# Designing a nanobody against a Blautia single-stranded DNA-binding protein

The target is a single-stranded DNA-binding protein from Blautia.

Target sequence: MAKKYVYSCIDRANITGTVDAVEENTPFITDKFVNLIVYTSRKEPSTAKDRINVVVNKKLLGNITEGSCVKIAGAIQTKTVNGHLYIYIFAYDITEVEAGTAMDTDQLKFEGYLCKKPVLRKTPFSNRTVCDCVLAINDRGMSYYVPCICWSKNAKKMAQSAVGDKFYVSGRLQSREYVKNEKTYVINEVSVYHIDEFSFDSEDD

Starting nanobody, numbered sequentially along the chain: DVQLQASGGGSVQAGGSLRLSCVASQNISLFFVLGWYRQVPGSQRERVALILGDNTFYAGSVEGRFTISRDNAKNSIYLQMNNLKPEDSAVYYCRADNSNSYWGQGTQVTVSS

Computed backbone of the complex, before any changes:
């Protein structure tokens, strides 16, 4: 048997939240899967919720439906279909939990490469320093291009970084909604909490 | 362990061309980052040309003159360098990276006026 070399990296997602919808036949899944729309609440005092795509094999779904409170372990993935980037959590495990017994969570940890020049800017009105970037997760030969936003000191660090640099990242998957032609669309991005840069002088790694 | 063997460097007059090669001891389709860096003594190593999955990067100083390519069948990465300038003189290092970072031993390029 030929020796198999399998490249793997850190790509972990832990989500707890409430199922808002079960969608079939979305552009980024096959018929073996459904897409769950899951809301996760941000920490108090915020009342904001993040709306997250969670792709689940139908075999794992059990009795989970609209209104279910769920705990998900998985990985962040992306897929481009007809020029549109879809961002979702691919669930390895999904468990129904009793409503009100667990705090909502939205935690990502992953390794990624800076694949495009980052964009340092100021937010409108609040004048906060942010940096937009795209980090590529390469896992078992698949590449996922993850839009990220870095804040404050992390923004400055990312803005000084070069294409090809590798990072270990923690953050949350946040959402924005917009309406076009009377349809609501969800845009997701990773809001970065921490970054650690790998040295490309690998003698110490 | 992955070994990278760089070659193809040499001396050339300005306006000339060189082709660098880097042969890997393993299948290069397994790496997300493939490419070339260069370094002059006393300076930091700089990016020249990279393949990053579906993306390609060229340093502004070489764009339009240099072309990176790969040949998976030969486990090789190439850098075609055209219209060479004295400021292109450096040691050129190839890189392959997936979970670990691997570097070639370097090949010297010297461009004279």

All structures here are modeled, so every effect on binding is a prediction rather than a measurement.

## 1. Ser99→Asn/Asn100→Arg

In the binder's CDR3 loop, Ser99 rests against target Tyr7, while Asn100 has no steady partner. What do longer polar side chains do here?

Result: Predicted affinity increases, and this mutant becomes the current lead. Asn99 hydrogen-bonds to target Lys166 and the Asn138 backbone, and its own backbone takes over binder Asn98's bond to target Tyr113. Arg100 only grazes that tyrosine, so Asn99 may matter more, though neither substitution is tested alone.

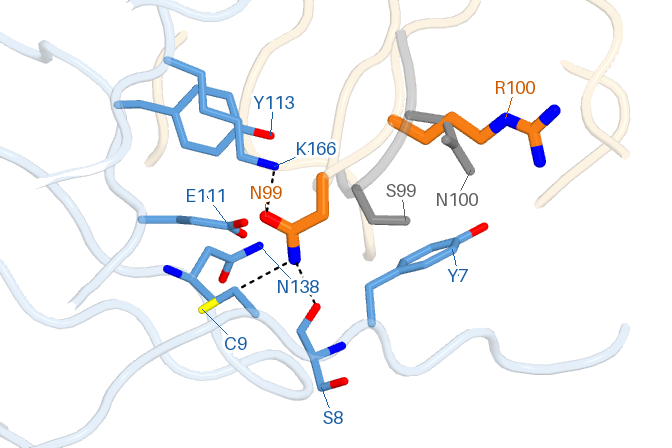
Ser99→Asn/Asn100→Arg near target Tyr113, Asn138 and Lys166, with old side chains gray, new ones orange and target residues blue. Throughout, dashed lines are the polar contacts of just the one model drawn; the discussion ignores those that don't recur across predictions.

## 2. Leu30→Asn/Phe57→Asp/Asp97→Glu

Binder Leu30 touches target Lys4 and Tyr5, Phe57 meets target Val163, and Asp97 lies against target Tyr113 and hydrogen-bonds to it. Does a more polar surface suit these partners?

Result: The calculation disfavors it, so the lead stays. Asn30 moves to target Tyr7, while Asp57 and Glu97 keep their partners. Binder Asn99 loses its bond to target Asn138, suggesting a disturbed CDR3.

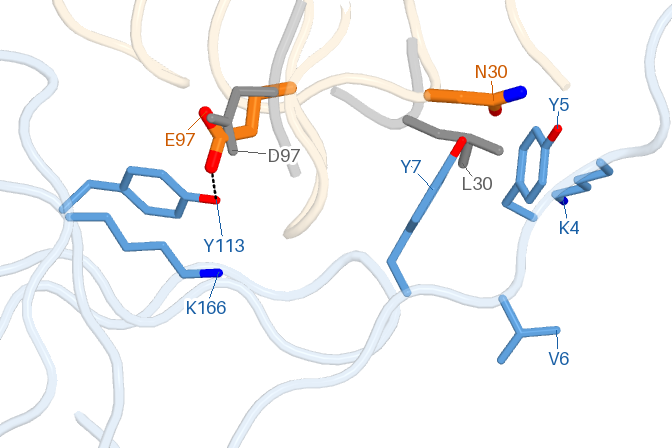
Leu30→Asn/Asp97→Glu with target Lys4, Tyr5, Tyr7 and Tyr113.

## 3. Phe31→Met/Phe32→Arg/Gly53→Asp

In CDR1, Phe31 has no steady contact, but Phe32 nestles among target Tyr113, Ala136, Asn138 and Tyr145. Binder Gly53 brushes that last tyrosine. Can this region take charges?

Result: Predicted affinity decreases sharply, and no reliable pose emerges. Burying arginine in the phenyl ring's place is a plausible cause.

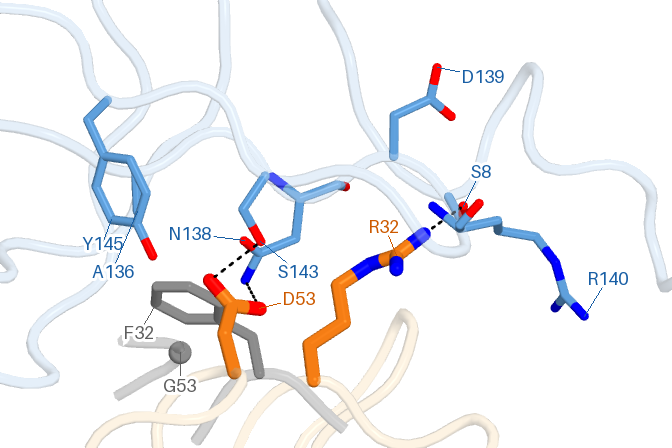
Phe32→Arg/Gly53→Asp near target Ala136, Asn138 and Tyr145.

## 4. Phe32→Ser/Phe57→Tyr/Asp97→Glu

Binder Phe32 and Asp97 share target Tyr113, and Phe57 touches target Val163. What if one ring goes, another gains a hydroxyl, and the acid lengthens?

Result: The mutant is strongly disfavored by the calculation and cannot be placed with confidence. Serine probably leaves much of the ring's space empty.

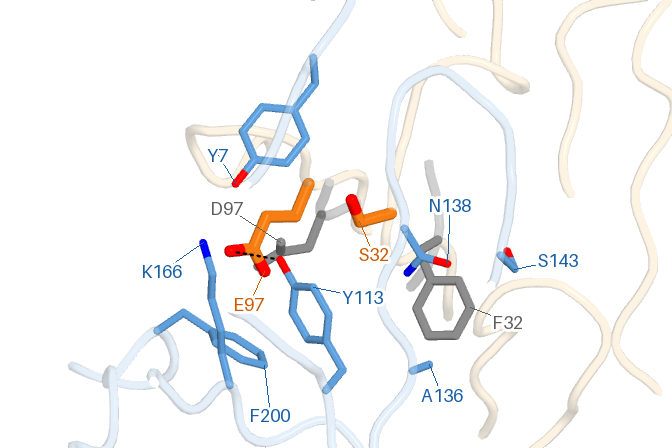
Phe32→Ser/Asp97→Glu beside target Tyr113, Ala136 and Lys166.

## 5. Phe32→Leu/Asp97→Glu

The same two binder neighbors of target Tyr113 now keep their character, one hydrophobic and one acidic. Is similar chemistry enough?

Result: Predicted affinity decreases steeply, with no dependable pose. Shape and length seem to matter, although the two effects cannot be separated.

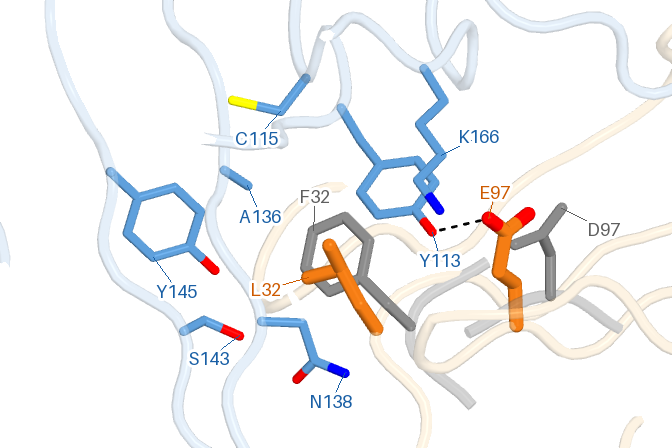
Phe32→Leu/Asp97→Glu among target Tyr113, Asn138 and Tyr145.

## 6. Leu30→Asp/Phe32→Leu/Asn99→Gly

Binder Leu30 meets target Lys4 and Tyr5, while Phe32 and Asn99 both engage target Tyr113 and Asn138. How does an added acid fare alongside two smaller residues?

Result: The calculation disfavors this mutant. Leu32 keeps most of the ring's partners, and Gly99 bonds through its backbone to target Tyr113 and Lys166. Asp30, however, leaves the target's N-terminal segment, and binder Arg47 and Leu52 release target Val163. Those losses may explain the decline.

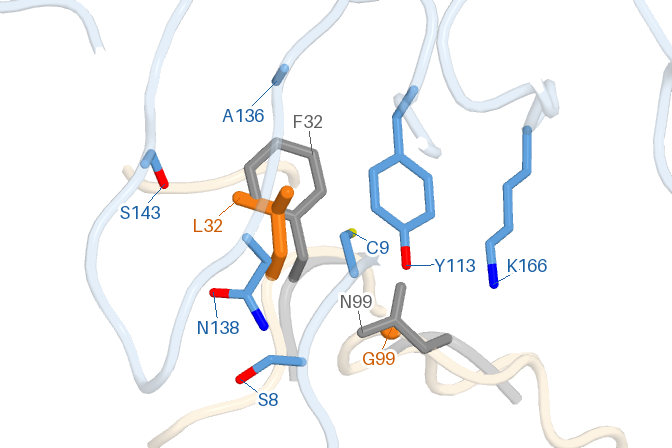
Phe32→Leu/Asn99→Gly with target Tyr113, Asn138 and Lys166.

## 7. Val33→Ile/Asp97→Phe/Asn99→Ala

All three binder residues contact target Tyr113, the latter two with hydrogen bonds. Can hydrophobic packing do the same job?

Result: A large decrease in predicted affinity follows, and the pose is uncertain. Removing CDR3's polar side chains may leave target groups without bonding partners.

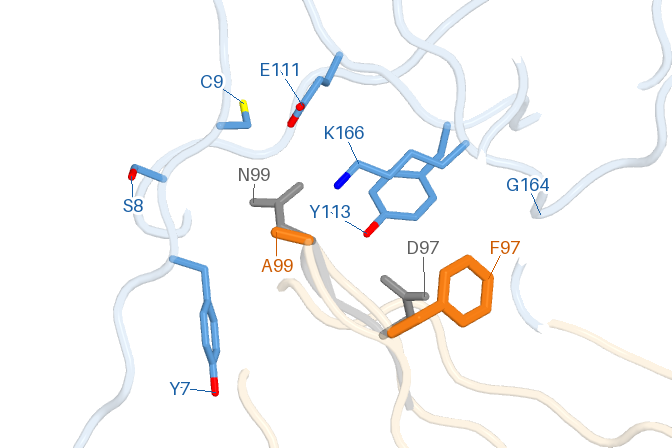
Asp97→Phe/Asn99→Ala laid onto the lead's pose, near target Tyr113 and Lys166.

## 8. Leu30→Tyr/Asn55→Glu/Asp97→Leu

Binder Leu30 lies against target Lys4 and Tyr5, Asn55 against target Lys116, and Asp97 bonds to target Tyr113. What follows when the acid moves from CDR3 to CDR2 and CDR1 gains a ring?

Result: Predicted affinity decreases, and the pose shifts. Tyr30 keeps the same partners, Glu55 turns to target Tyr145, and Leu97 touches target Tyr113 and Phe200. That packing apparently cannot repay lost hydrogen bonds, including Asp97's and the one from binder Arg95 to the target Gly164 backbone.

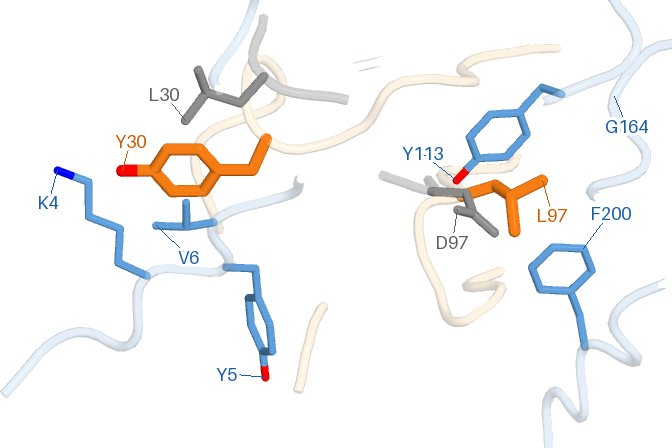
Leu30→Tyr/Asp97→Leu beside target Lys4, Tyr5, Tyr113 and Phe200.

## 9. Val33→Met/Gly53→Tyr/Asn99→Tyr

Binder Val33 touches target Tyr113, Gly53 skims target Tyr145, and Asn99 bonds to target Tyr113, Asn138 and Lys166. Is there room for more bulk?

Result: The calculation strongly disfavors the mutant and finds no convincing pose. Crowding and the loss of asparagine's amide are both possible causes.

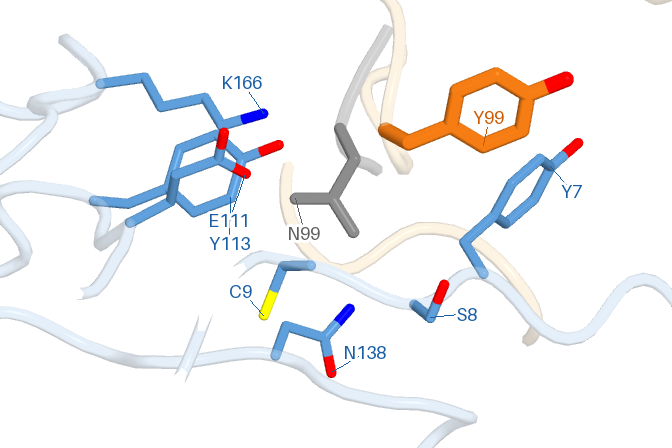
Asn99→Tyr overlaid on the lead's pose, with target Tyr7, Asn138 and Lys166.

## 10. Leu52→Ala/Asn55→Pro/Phe57→Tyr

In CDR2, Leu52 and Phe57 both lean on target Val163, and Asn55 on target Lys116. How does this loop respond to reshaping?

Result: Predicted affinity decreases greatly, leaving the placement unresolved. Alanine may remove useful packing, and proline may distort the turn.

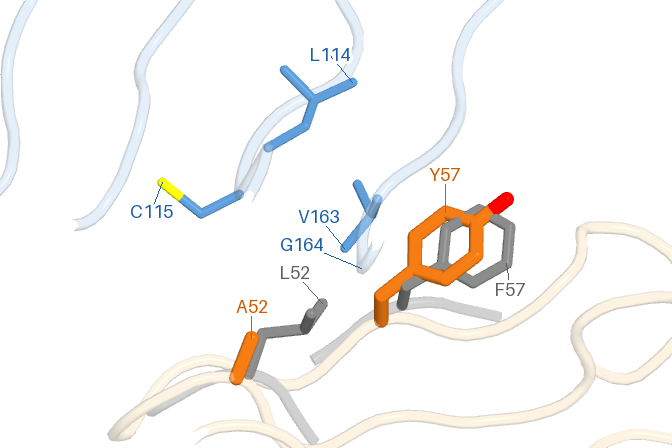
Leu52→Ala/Phe57→Tyr near target Cys115 and Val163.

## 11. Leu52→Gln/Asn99→Arg/Arg100→Gln

Binder Leu52 contacts target Val163, Asn99's partners include target Lys166, and Arg100 hardly reaches the target. What if the positive charge moves over and the leucine turns polar?

Result: This combination is heavily disfavored by the calculation, without a trustworthy pose. Arg99 could repel the lysine, and glutamine may suit the valine poorly.

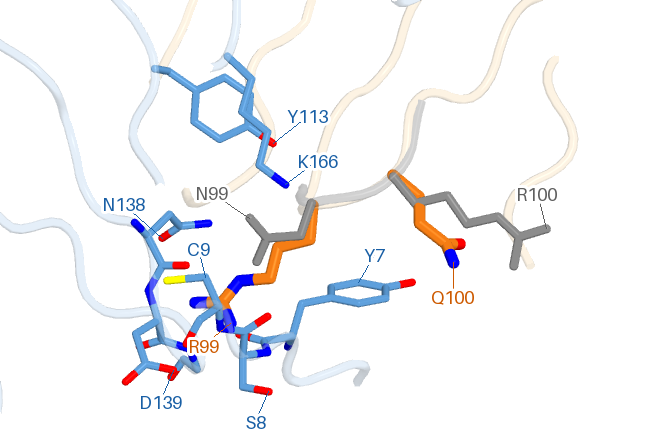
Asn99→Arg/Arg100→Gln laid onto the lead's pose, beside target Tyr113, Arg140 and Lys166.

## 12. Phe31→Ile/Asp54→Glu/Phe57→Lys

Binder Phe31 lacks a steady partner, Asp54's backbone bonds to target Tyr145, and Phe57 touches target Val163. How much do these side chains matter?

Result: Predicted affinity decreases. Ile31 remains unengaged and Lys57 still reaches the valine, but Glu54 loses the bond. Binder Leu30, Phe32 and Leu52 also shed contacts, suggesting a generally looser fit.

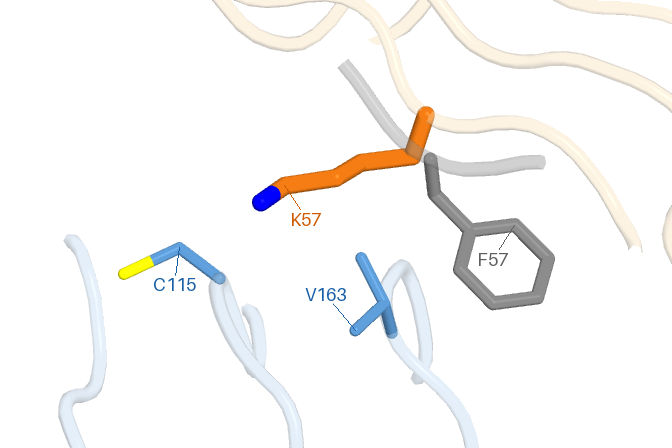
Phe57→Lys with target Cys115 and Val163.

## 13. Ser29→Glu/Leu52→Phe

Binder Ser29 makes no lasting contact, whereas Leu52 sits against target Val163. Does a larger hydrophobe fit there?

Result: The calculation disfavors the pair by a wide margin and yields no reliable pose. Since position 29 was unengaged, the ring's bulk is the likelier cause.

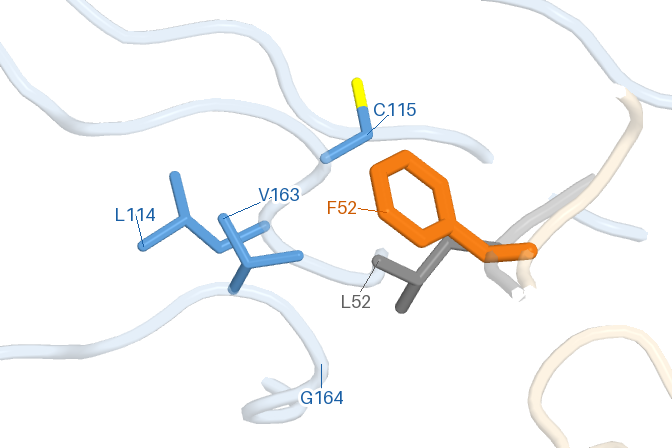
Leu52→Phe beside target Leu114, Cys115 and Val163.

## 14. Asn55→Gly/Arg95→Thr/Asp97→Tyr

Binder Asn55 touches target Lys116, while Arg95 and Asp97 bond to the target's Gly164 backbone and Tyr113, respectively. Can neutral residues stand in for the charged pair?

Result: Predicted affinity decreases sharply, with the pose in doubt. Threonine is probably too short to make arginine's bond, and tyrosine may crowd the site.

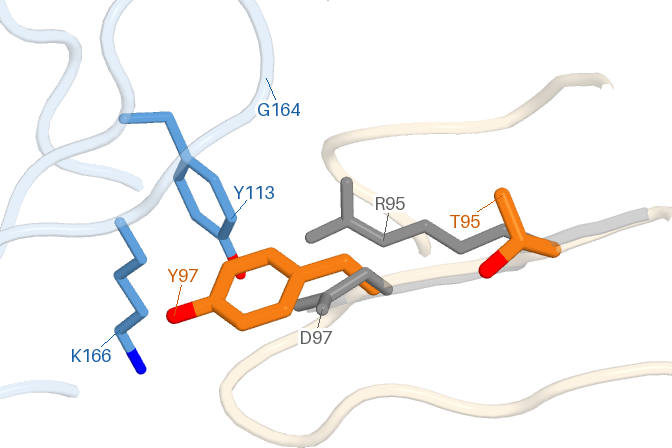
Arg95→Thr/Asp97→Tyr overlaid on the lead's pose, near target Tyr113 and Gly164.

## 15. Leu52→Phe/Asp97→Glu

Binder Leu52 meets target Val163, and Asp97 bonds to target Tyr113. What happens when both grow?

Result: The mutant is strongly disfavored by the calculation. The binder shifts, and Phe52 takes Phe32's place against target Tyr113 and Ala136. Glu97 gains a salt bridge to target Lys166 but approaches the like-charged target Glu203. The new contacts seem a poor trade for the old fit.

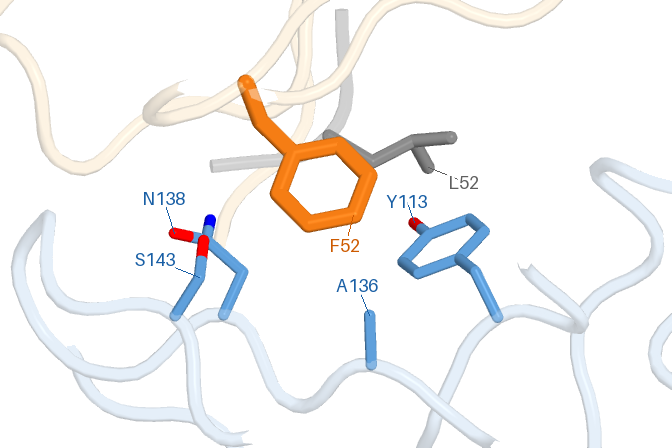
Leu52→Phe near target Tyr113, Ala136 and Asn138, with the old binder laid onto the new pose.

## 16. Val33→Ile/Leu50→Ile/Tyr102→Phe

The current lead is still mutant 1. Its Val33 touches target Tyr113, Leu50 grazes target Val163 and Gly164, and Tyr102 brushes target Tyr7. What do small hydrophobic adjustments bring?

Result: Predicted affinity increases, making this the current lead. Ile33 adds contact with target Gly164, Ile50 settles against target Val163, and Phe102 against target Tyr7. Together, their closer packing appears to outweigh losses elsewhere, including binder Arg47's bond to the valine's backbone.

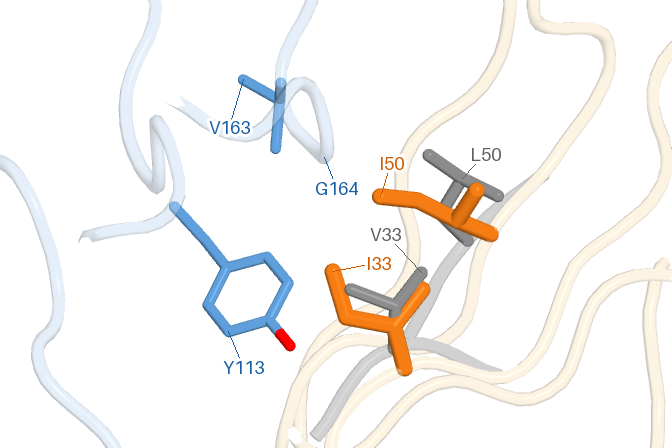
Val33→Ile/Leu50→Ile with target Tyr113, Val163 and Gly164.

## 17. Leu30→Asn/Ile50→Leu/Phe57→Asp

Binder Leu30 now only skims target Lys4, while Ile50 and Phe57 touch target Val163. How do two polar substitutions fare with leucine restored at 50?

Result: The calculation favors this mutant, which becomes the current lead. Asn30 rests against target Lys4, binder Gln26 reaches target Tyr5, and binder Leu50, Leu52 and Asp57 all meet the valine. Asn30 and Asp57 also appear in mutant 2, which points to Asp97→Glu as the liability there, although the backgrounds differ.

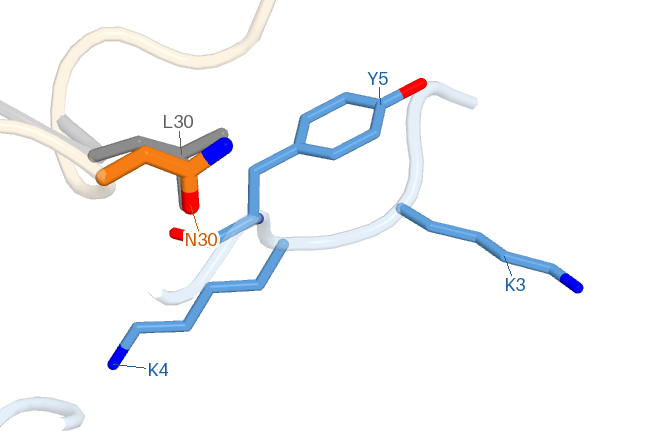
Leu30→Asn beside target Lys3, Lys4 and Tyr5.

## What this target wants from a binder

Mutant 17 is the best overall, carrying Leu30→Asn/Val33→Ile/Phe57→Asp/Ser99→Asn/Asn100→Arg/Tyr102→Phe. Its predicted affinity is far above the start's, and its modeled interface is moderately confident.

Final sequence: DVQLQASGGGSVQAGGSLRLSCVASQNISNFFILGWYRQVPGSQRERVALILGDNTDYAGSVEGRFTISRDNAKNSIYLQMNNLKPEDSAVYYCRADNNRSFWGQGTQVTVSS

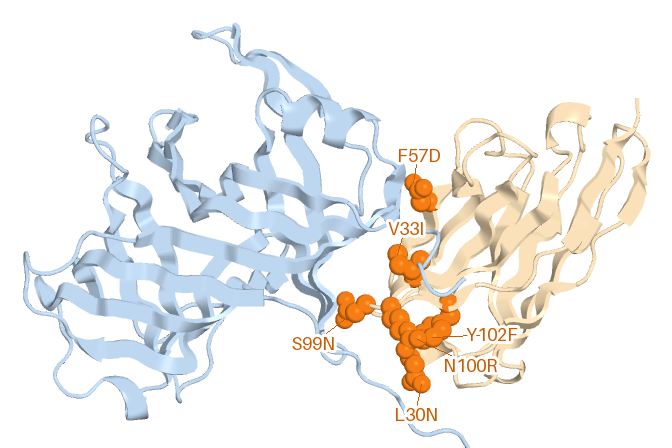
The final complex, with the target pale blue, the binder pale orange and side chains that differ from the start as orange spheres.

The predictions favor surrounding target Tyr113 with an aromatic ring at binder position 32, a branched hydrophobe at 33 and a short acid at 97. Nearby, they favor hydrogen bonds: binder Arg95 reaches the target Gly164 backbone, while Asn99 bonds to the backbones of target Tyr7 and Asn138 and, through its own backbone, to target Tyr113 and Lys166.

Around this center, the favored design sets binder Leu50 and Leu52 against target Val163, Phe102 against target Tyr7, and framework Trp103 against target Phe200. Binder positions 30 and 57 can be polar.

The predictions argue against replacing binder Phe32, Leu52 or Asp97, even conservatively, and against bulky residues at 99. Every mutant doing so is disfavored, though each also carries other substitutions.